Researcher: The target is a bacterial ammonia monooxygenase sequence: MAALGSKLRTAEGGYLLFWCPGCDGAHMVGVGEGSGPRWGYNGNPVAPTFTPSVLVRGSMPITDEEHAVIMAGGSVVTAPLVCHSFVAGGRIQFLGDCTHALAGQTVDLPDFETA

The starting minibinder has 77 residues: KKKKKDYDFLFLFVKVGGSWFAIQYDFNRGLQIYEPENPDKDAKEVLKEALKELEEKKEKSKKEKEMIIVIKNELKQ

Computed backbone of the complex, before any changes:
């Protein structure tokens, strides 16, 4: 990954990464053309805007213990994860359907390296 | 919590019903499916397609083998 300002990192294939404070992890958005899902990008790494919204669905993070159970052939019941946001002007607005603690809040995108 | 420089994740891109999805597997974060505008697609259909692509690979990394196991656990839900 290469730095693109303080908030973004670049990856191959036209992908940009930002740090999601609600999920406490990197989210990836494709820009331009190519394989994978693609978003519009305002070209401003200081105050990025991606369009349309970013929807992330899946399961909440599992613990190291839960992961070990799965790797040993057991099963773990996972909780649903929804992170639905608008990233605009260098801020991230979480919609109310998010399953994490920042649901319904708008915060600044953090610096990628320090988040 | 996690150090960013030690962050280890795998992305897979799959096309289901004419729409692209990205599936992230982060060793410590589980499975996440990324989409921009698509109508809600069944997450299990996306994971089934990801599983098919992973299992068809001749050579698999340790992380890809882990992702297969984690996907299978999710599909049991």
């Amino acid at each position: 990954m290469a730095a693109l300002g303080s908030k973004l990192r670049t990856a191959e294939g036209g992908y940009l990464l930002f740090w999601c404070p609600g999920c406490d992890g990197a989210h990836m958005v494709g820009v331009g053309e190519g394989s994978g899902p693609r978003w519009g990008y305002n070209g401003n790494p200081v105050a990025p805007t991606f369009t349309p919204s970013v929807l992330v669905r899946g399961s909440m993070p599992i613990t190291d213990e839960e992961h070990a159970v799965i790797m040993a052939g057991g099963s773990v019941v996972t909780a649903p994860l929804v992170c639905h946001s608008f990233v605009a002007g260098g801020r991230i607005q979480f919609l109310g359907d998010c399953t994490h603690a920042l649901a319904g809040q708008t915060v600044d995108l953090p610096d990628f390296e320090t988040a | 919590k996690k150090k960013k420089k030690d962050y280890d994740f795998l992305f897979l891109f799959v096309k289901v019903g004419g729409s692209w999805f990205a599936i992230q597997y982060d060793f410590n974060r589980g499975l996440q499916i990324y989409e921009p505008e698509n109508p809600d697609k069944d997450a299990k259909e996306v994971l089934k397609e990801a599983l098919k692509e992973l299992e068809e690979k001749k050579e698999k990394s340790k992380k890809e083998k882990e992702m297969i196991i984690v996907i299978k656990n999710e599909l049991k839900q």

What does the site look like?

Modeller: The binder's third strand pairs with target Leu55, Arg57 and Ser59. Its sheet covers target Met28 and the loop around target Pro37, while its second helix meets target Ile70, Met71 and Val76. All structures and binding effects here are predictions, with no binder made or tested. Residues are the binder's unless marked as the target's, and each variant is compared with the template, the best design so far.

Researcher: Trp20 rests on target Ser35, Gly36 and Pro37, while Phe27 and Asp40 have no stable contacts. Give me a call on W20P, F27E and D40E: keep, cut, or indifferent?

Modeller: Cut; predicted binding worsens. Glu27 reaches target His67 and Glu40 stays free, but Pro20 loses target Ser35. Proline may suit this strand poorly, though its effect isn't isolated.

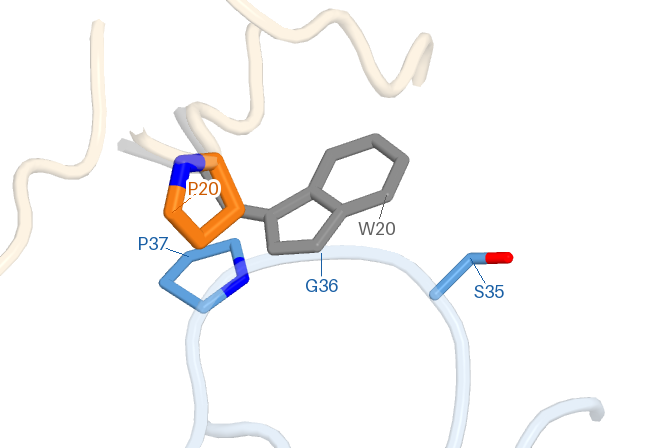
W20P beside target Ser35, Gly36 and Pro37, with the old side chain gray, the new one orange and target residues blue. The close-ups each come from a single predicted structure, whose polar contacts are dashed; the description keeps to bonds found in a majority of the models.

Researcher: Tyr25 hydrogen-bonds to target His67. Would one anticipate weaker binding from Y25F with F27I?

Modeller: No, comparable binding is anticipated, so the template stays. Phe25 loses that bond, while Ile27 packs against target His67, perhaps compensating.

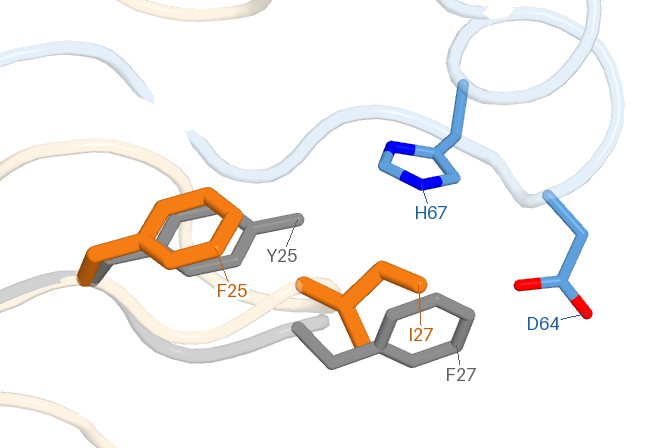
F27I and Y25F near target Asp64 and His67.

Researcher: Arg29 grazes target Ser59, and Lys41's backbone hydrogen-bonds to target Arg57. Tell me if R29G with K41D compromises binding.

Modeller: Yes, predicted binding is compromised. Gly29 only brushes target Ile62 and His67, and Asp41 loses the backbone bond. That loss, or glycine loosening the strand, could be responsible.

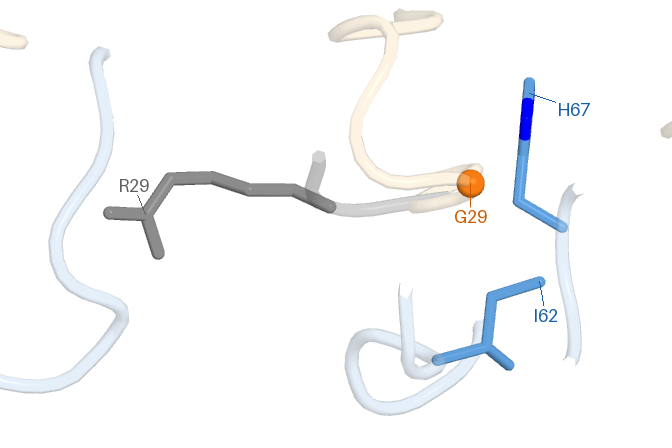
R29G near target Ile62 and His67, with the old binder overlaid on the new pose.

Researcher: Gln32 contacts target Val56 and Leu81, Tyr34 hydrogen-bonds to target Ala26 and His27, and Pro36 meets target Pro37, Trp39 and Pro52. Is combining W20V, Q32V, Y34G and P36Y a gain or a loss?

Modeller: A predicted loss. Gly34 forfeits both bonds, Val20 retains only target Gly36, and target Leu81 and Pro52 slip from Val32 and Tyr36, respectively. Thinner packing probably outweighs the contacts gained elsewhere.

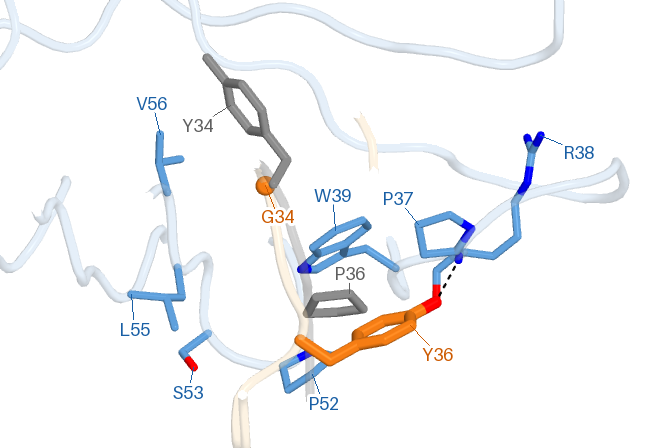
P36Y and Y34G among target Pro37, Trp39, Pro52 and Val56.

Researcher: Phe13 touches target Tyr15, Met28 and Gly36; Gln77 bonds to the backbone of target Val76 and Thr78. Claim: the F13T, D40G, Q77N variant and the template bind about equally. True or false?

Modeller: True, as modelled, and the template stands. Thr13 keeps only target Gly36, Gly40 is free, and Asn77 retains both partners. Phe9 picks up target Met28, possibly offsetting the lost ring.

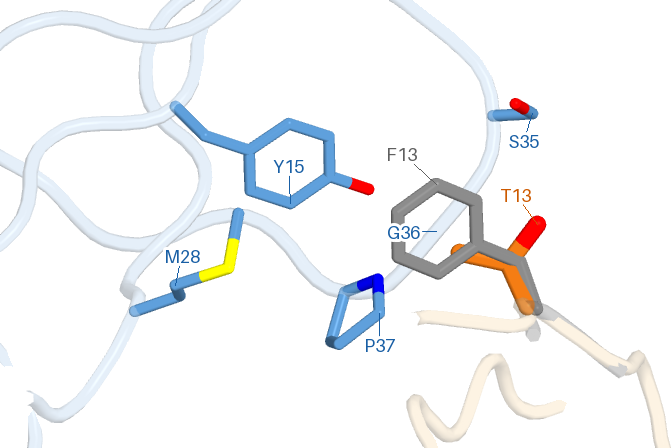
F13T beside target Tyr15, Met28 and Gly36.

Researcher: Leu31 pairs with target Ser59's backbone. Glu35 pairs with target Leu55 and forms a salt bridge to target Arg57. Keep, cut, or indifferent on R29L, L31Y, Y34S and E35W?

Modeller: Indifferent; computed binding is flat, so none carries forward. Leu29 and Ser34 make only glancing contacts. Tyr31 lies against target Gly58 and Ser59, and Trp35 against target Leu55 and Arg57, which may repay the lost polar interactions.

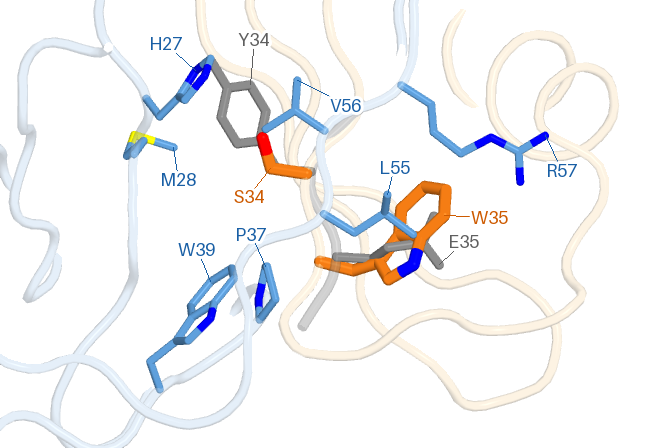
E35W and Y34S near target His27, Leu55 and Arg57.

Researcher: In the second helix, Glu66 touches target Met71, while Asn73 packs against target Ile70 and Val76 and bonds to the latter's backbone. Should E66Y with N73I bind less well?

Modeller: Yes, far weaker binding is anticipated. No reliable bound arrangement emerges, so contacts can't explain the drop. Isoleucine cannot make asparagine's side-chain hydrogen bond, but either mutation could be responsible.

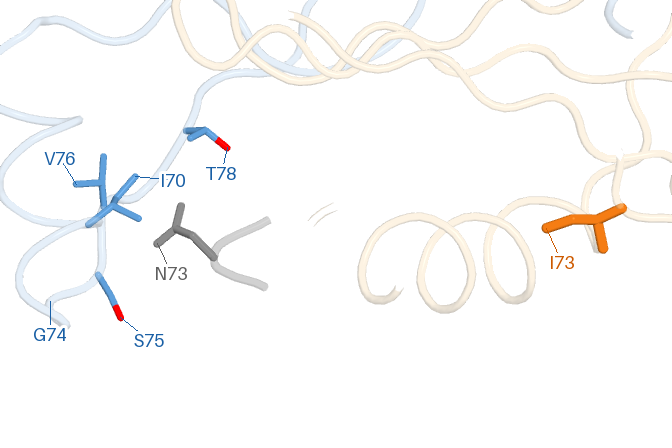
N73I near target Ile70 and Val76, with the variant overlaid on the earlier design's pose.

Researcher: Phe11, in the first strand, touches target Met28; loop residue Phe27 still lacks a partner. Does F11V with F27Y compromise binding?

Modeller: It doesn't; it strengthens predicted binding and becomes the template. Val11 retains target Met28, while Tyr27 lies against target His67 and hydrogen-bonds to target Asp64. Neither glutamate nor isoleucine made that bond, so the hydroxyl plausibly helps, though Val11 may contribute.

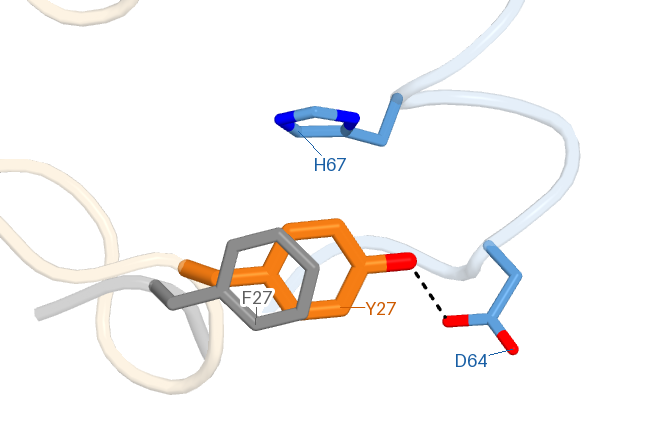
F27Y beside target Asp64 and His67.

Researcher: Glu45, in the first helix, has no lasting contact, and Gln77 still holds target Val76 and Thr78. Is E45D with Q77N a gain or a loss?

Modeller: Seemingly neither; a predicted wash that leaves the template unchanged. Asp45 is free and Asn77 bonds only to target Val76, suggesting the shorter amide suffices.

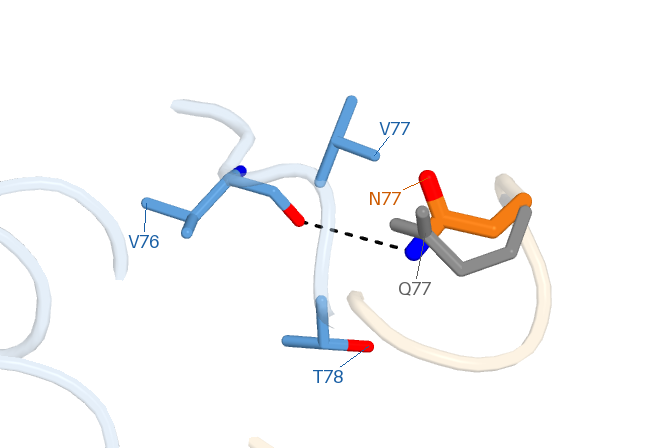
Q77N beside target Val76, Val77 and Thr78.

Researcher: Phe13 now also touches target Ser35, while Glu35, Pro36 and Glu66 have their original partners. Claim: F13M, E35R, P36V and E66W together leave binding about equal. True or false?

Modeller: False; modelled binding is far worse. Met13, Val36 and Trp66 all find packing, but Arg35 loses backbone pairing with target Leu55 and puts positive charge beside target Arg57. Repulsion and lost pairing are plausible causes, since the Trp35 variant tolerated losing the salt bridge.

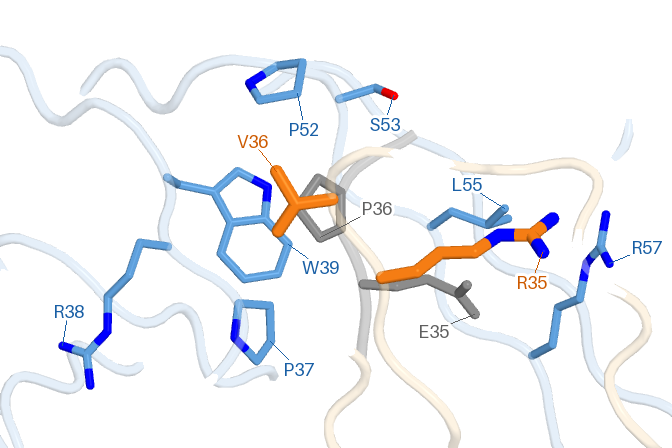
P36V and E35R near target Trp39, Leu55 and Arg57.

Researcher: Lys5 has no regular partner, unlike the hydrogen-bonded Gln77 at the other end. What's your call on K5Y with Q77W?

Modeller: Cut; expected binding worsens. Tyr5 finds target Ala26, but Trp77 disengages. The target backbone there probably prefers an amide.

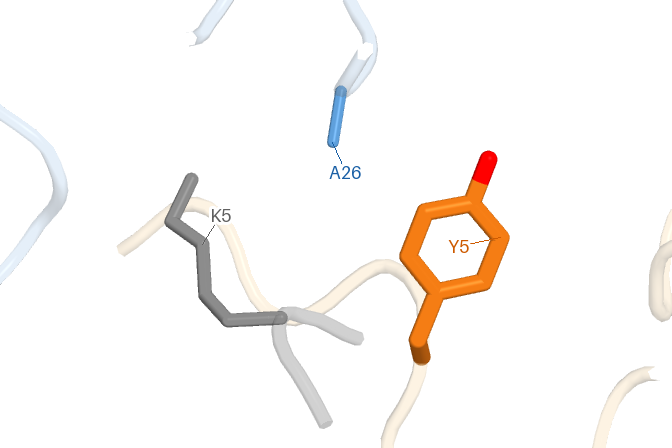
K5Y near target Ala26, with the old binder overlaid on the new pose.

Researcher: Asn73 holds target Ile70 and Val76, and Glu74 hydrogen-bonds to target Ser59 and Thr78. Would one anticipate weaker binding from N73T with E74L?

Modeller: Yes, weaker binding is anticipated. Thr73 keeps only target Ile70, Leu74 merely skims its former partners, and Lys76 loses its bond to target Ser75. The helix likely depends on this polar network.

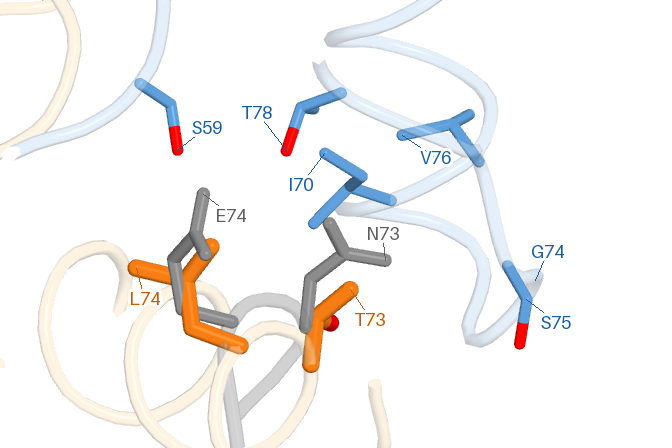
N73T and E74L among target Ser59, Ile70, Val76 and Thr78.

Researcher: Gln32 lies against target Val56 and Leu81, while Ala43, in the first helix, grazes target Arg57. Tell me if Q32R with A43P compromises binding.

Modeller: It doesn't; predicted binding strengthens, and both mutations join the template. Arg32 keeps the same partners, presumably through its long aliphatic stem, and Pro43 settles against target Arg57. That closer fit or proline's rigidity may help, but neither mutation is isolated.

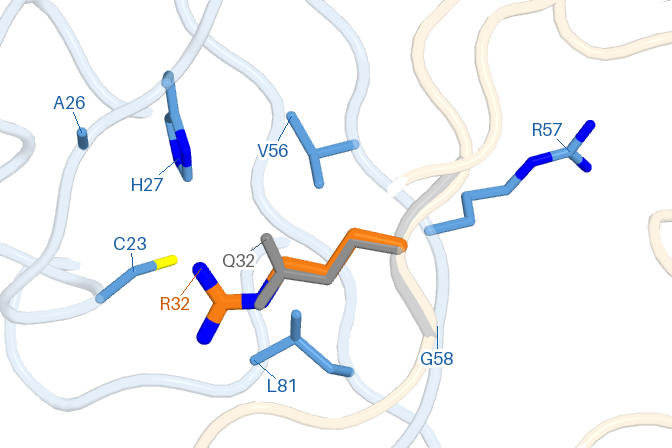
Q32R beside target Val56 and Leu81.

Researcher: Lys1 and Asn38 lack stable contacts, Ile69 meets target Met71, and Phe13 spans target Tyr15, Met28, Ser35 and Gly36. Are K1R, F13P, N38D and I69L together a gain or a loss?

Modeller: A predicted gain, and the new template. Arg1 and Asp38 are free, Leu69 retains target Met71, and Pro13 keeps only target Ser35. Val11 gains target Tyr15, while Tyr34 loses its bond to target His67. These contacts don't readily explain the improvement.

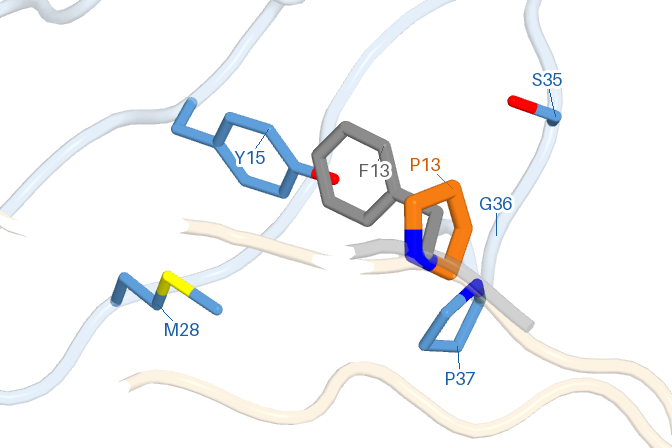
F13P near target Tyr15, Met28 and Ser35.

Researcher: Ile33 and Lys41 both bond to target Arg57 through their backbones. Claim: I33P with K41A binds about as well as the template. True or false?

Modeller: False; computed binding is worse. Ala41 keeps its bond, but Pro33 loses its pairing, as does Glu35 with target Leu55. Proline lacks a backbone NH, so it probably unzips the paired strands.

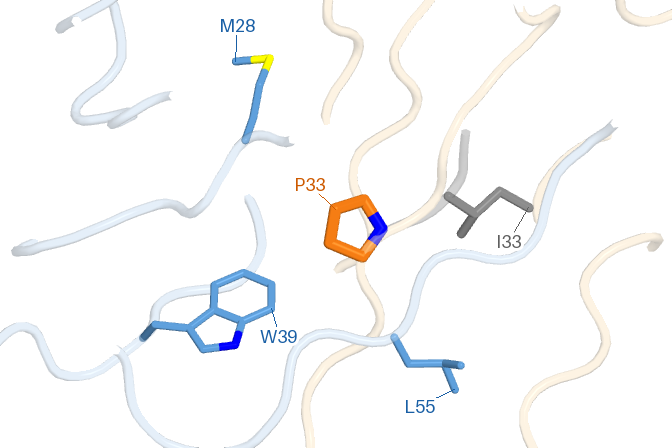
I33P near target Met28, Trp39 and Leu55, with the old binder overlaid on the new pose.

Researcher: Gln24, in the second strand, touches target Met28; Arg29 brushes target Gly25, Ala26 and Ser59. Keep, cut, or indifferent on Q24K, R29N and K41I?

Modeller: Keep; predicted binding improves. Lys24 retains target Met28, Asn29 grazes target Ser59, and Ile41 preserves the bond to target Arg57. Arg32 and Tyr34 gain bonds to the backbone of target Ser59 and Ala26, respectively, so the benefit may be indirect.

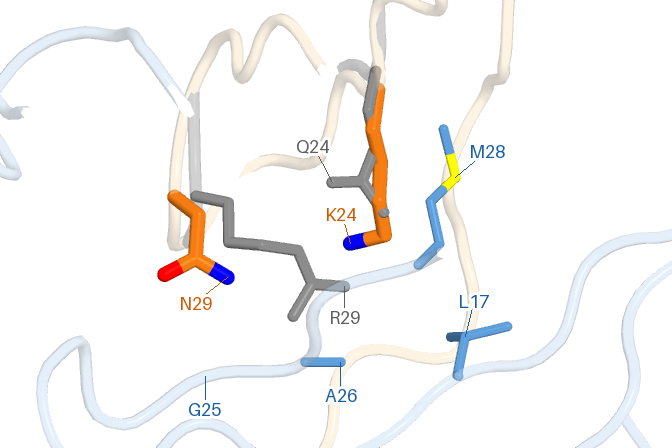
Q24K and R29N near target Leu17, Gly25, Ala26 and Met28.

Researcher: Which design is best overall?

Modeller: That variant, which is predicted to bind far better than the start. It carries K1R, F11V, F13P, Q24K, F27Y, R29N, Q32R, N38D, K41I, A43P and I69L.

Its sequence is: RKKKKDYDFLVLPVKVGGSWFAIKYDYNNGLRIYEPEDPDIDPKEVLKEALKELEEKKEKSKKEKEMILVIKNELKQ

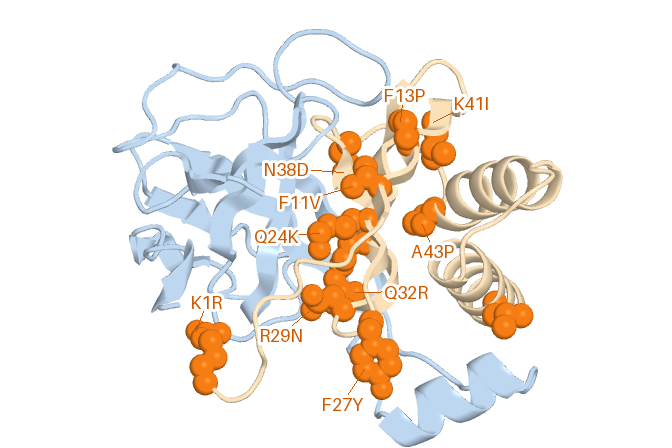
The final complex, with the target pale blue, the binder pale orange and side chains that differ from the start as orange spheres.

Researcher: What does this target want from a binder?

Modeller: The predictions favor an intact third strand, with positions 33 and 35 pairing to target Arg57 and Leu55. Around it, they favor Trp20 and Pro36 against the target's Pro37 loop, a long side chain at 32, and Tyr27 reaching target Asp64 and His67. The second helix and tail fare best with hydrogen-bonding side chains: Asn73, Glu74 and an amide at 77. Large rings at 11 and 13 appear dispensable, and proline is accommodated at 13 and 43.

They disfavor proline at 33, positive charge at 35, small replacements for Trp20, and aromatics at 66 or 77. Because every variant combines mutations, each single-position preference remains an inference.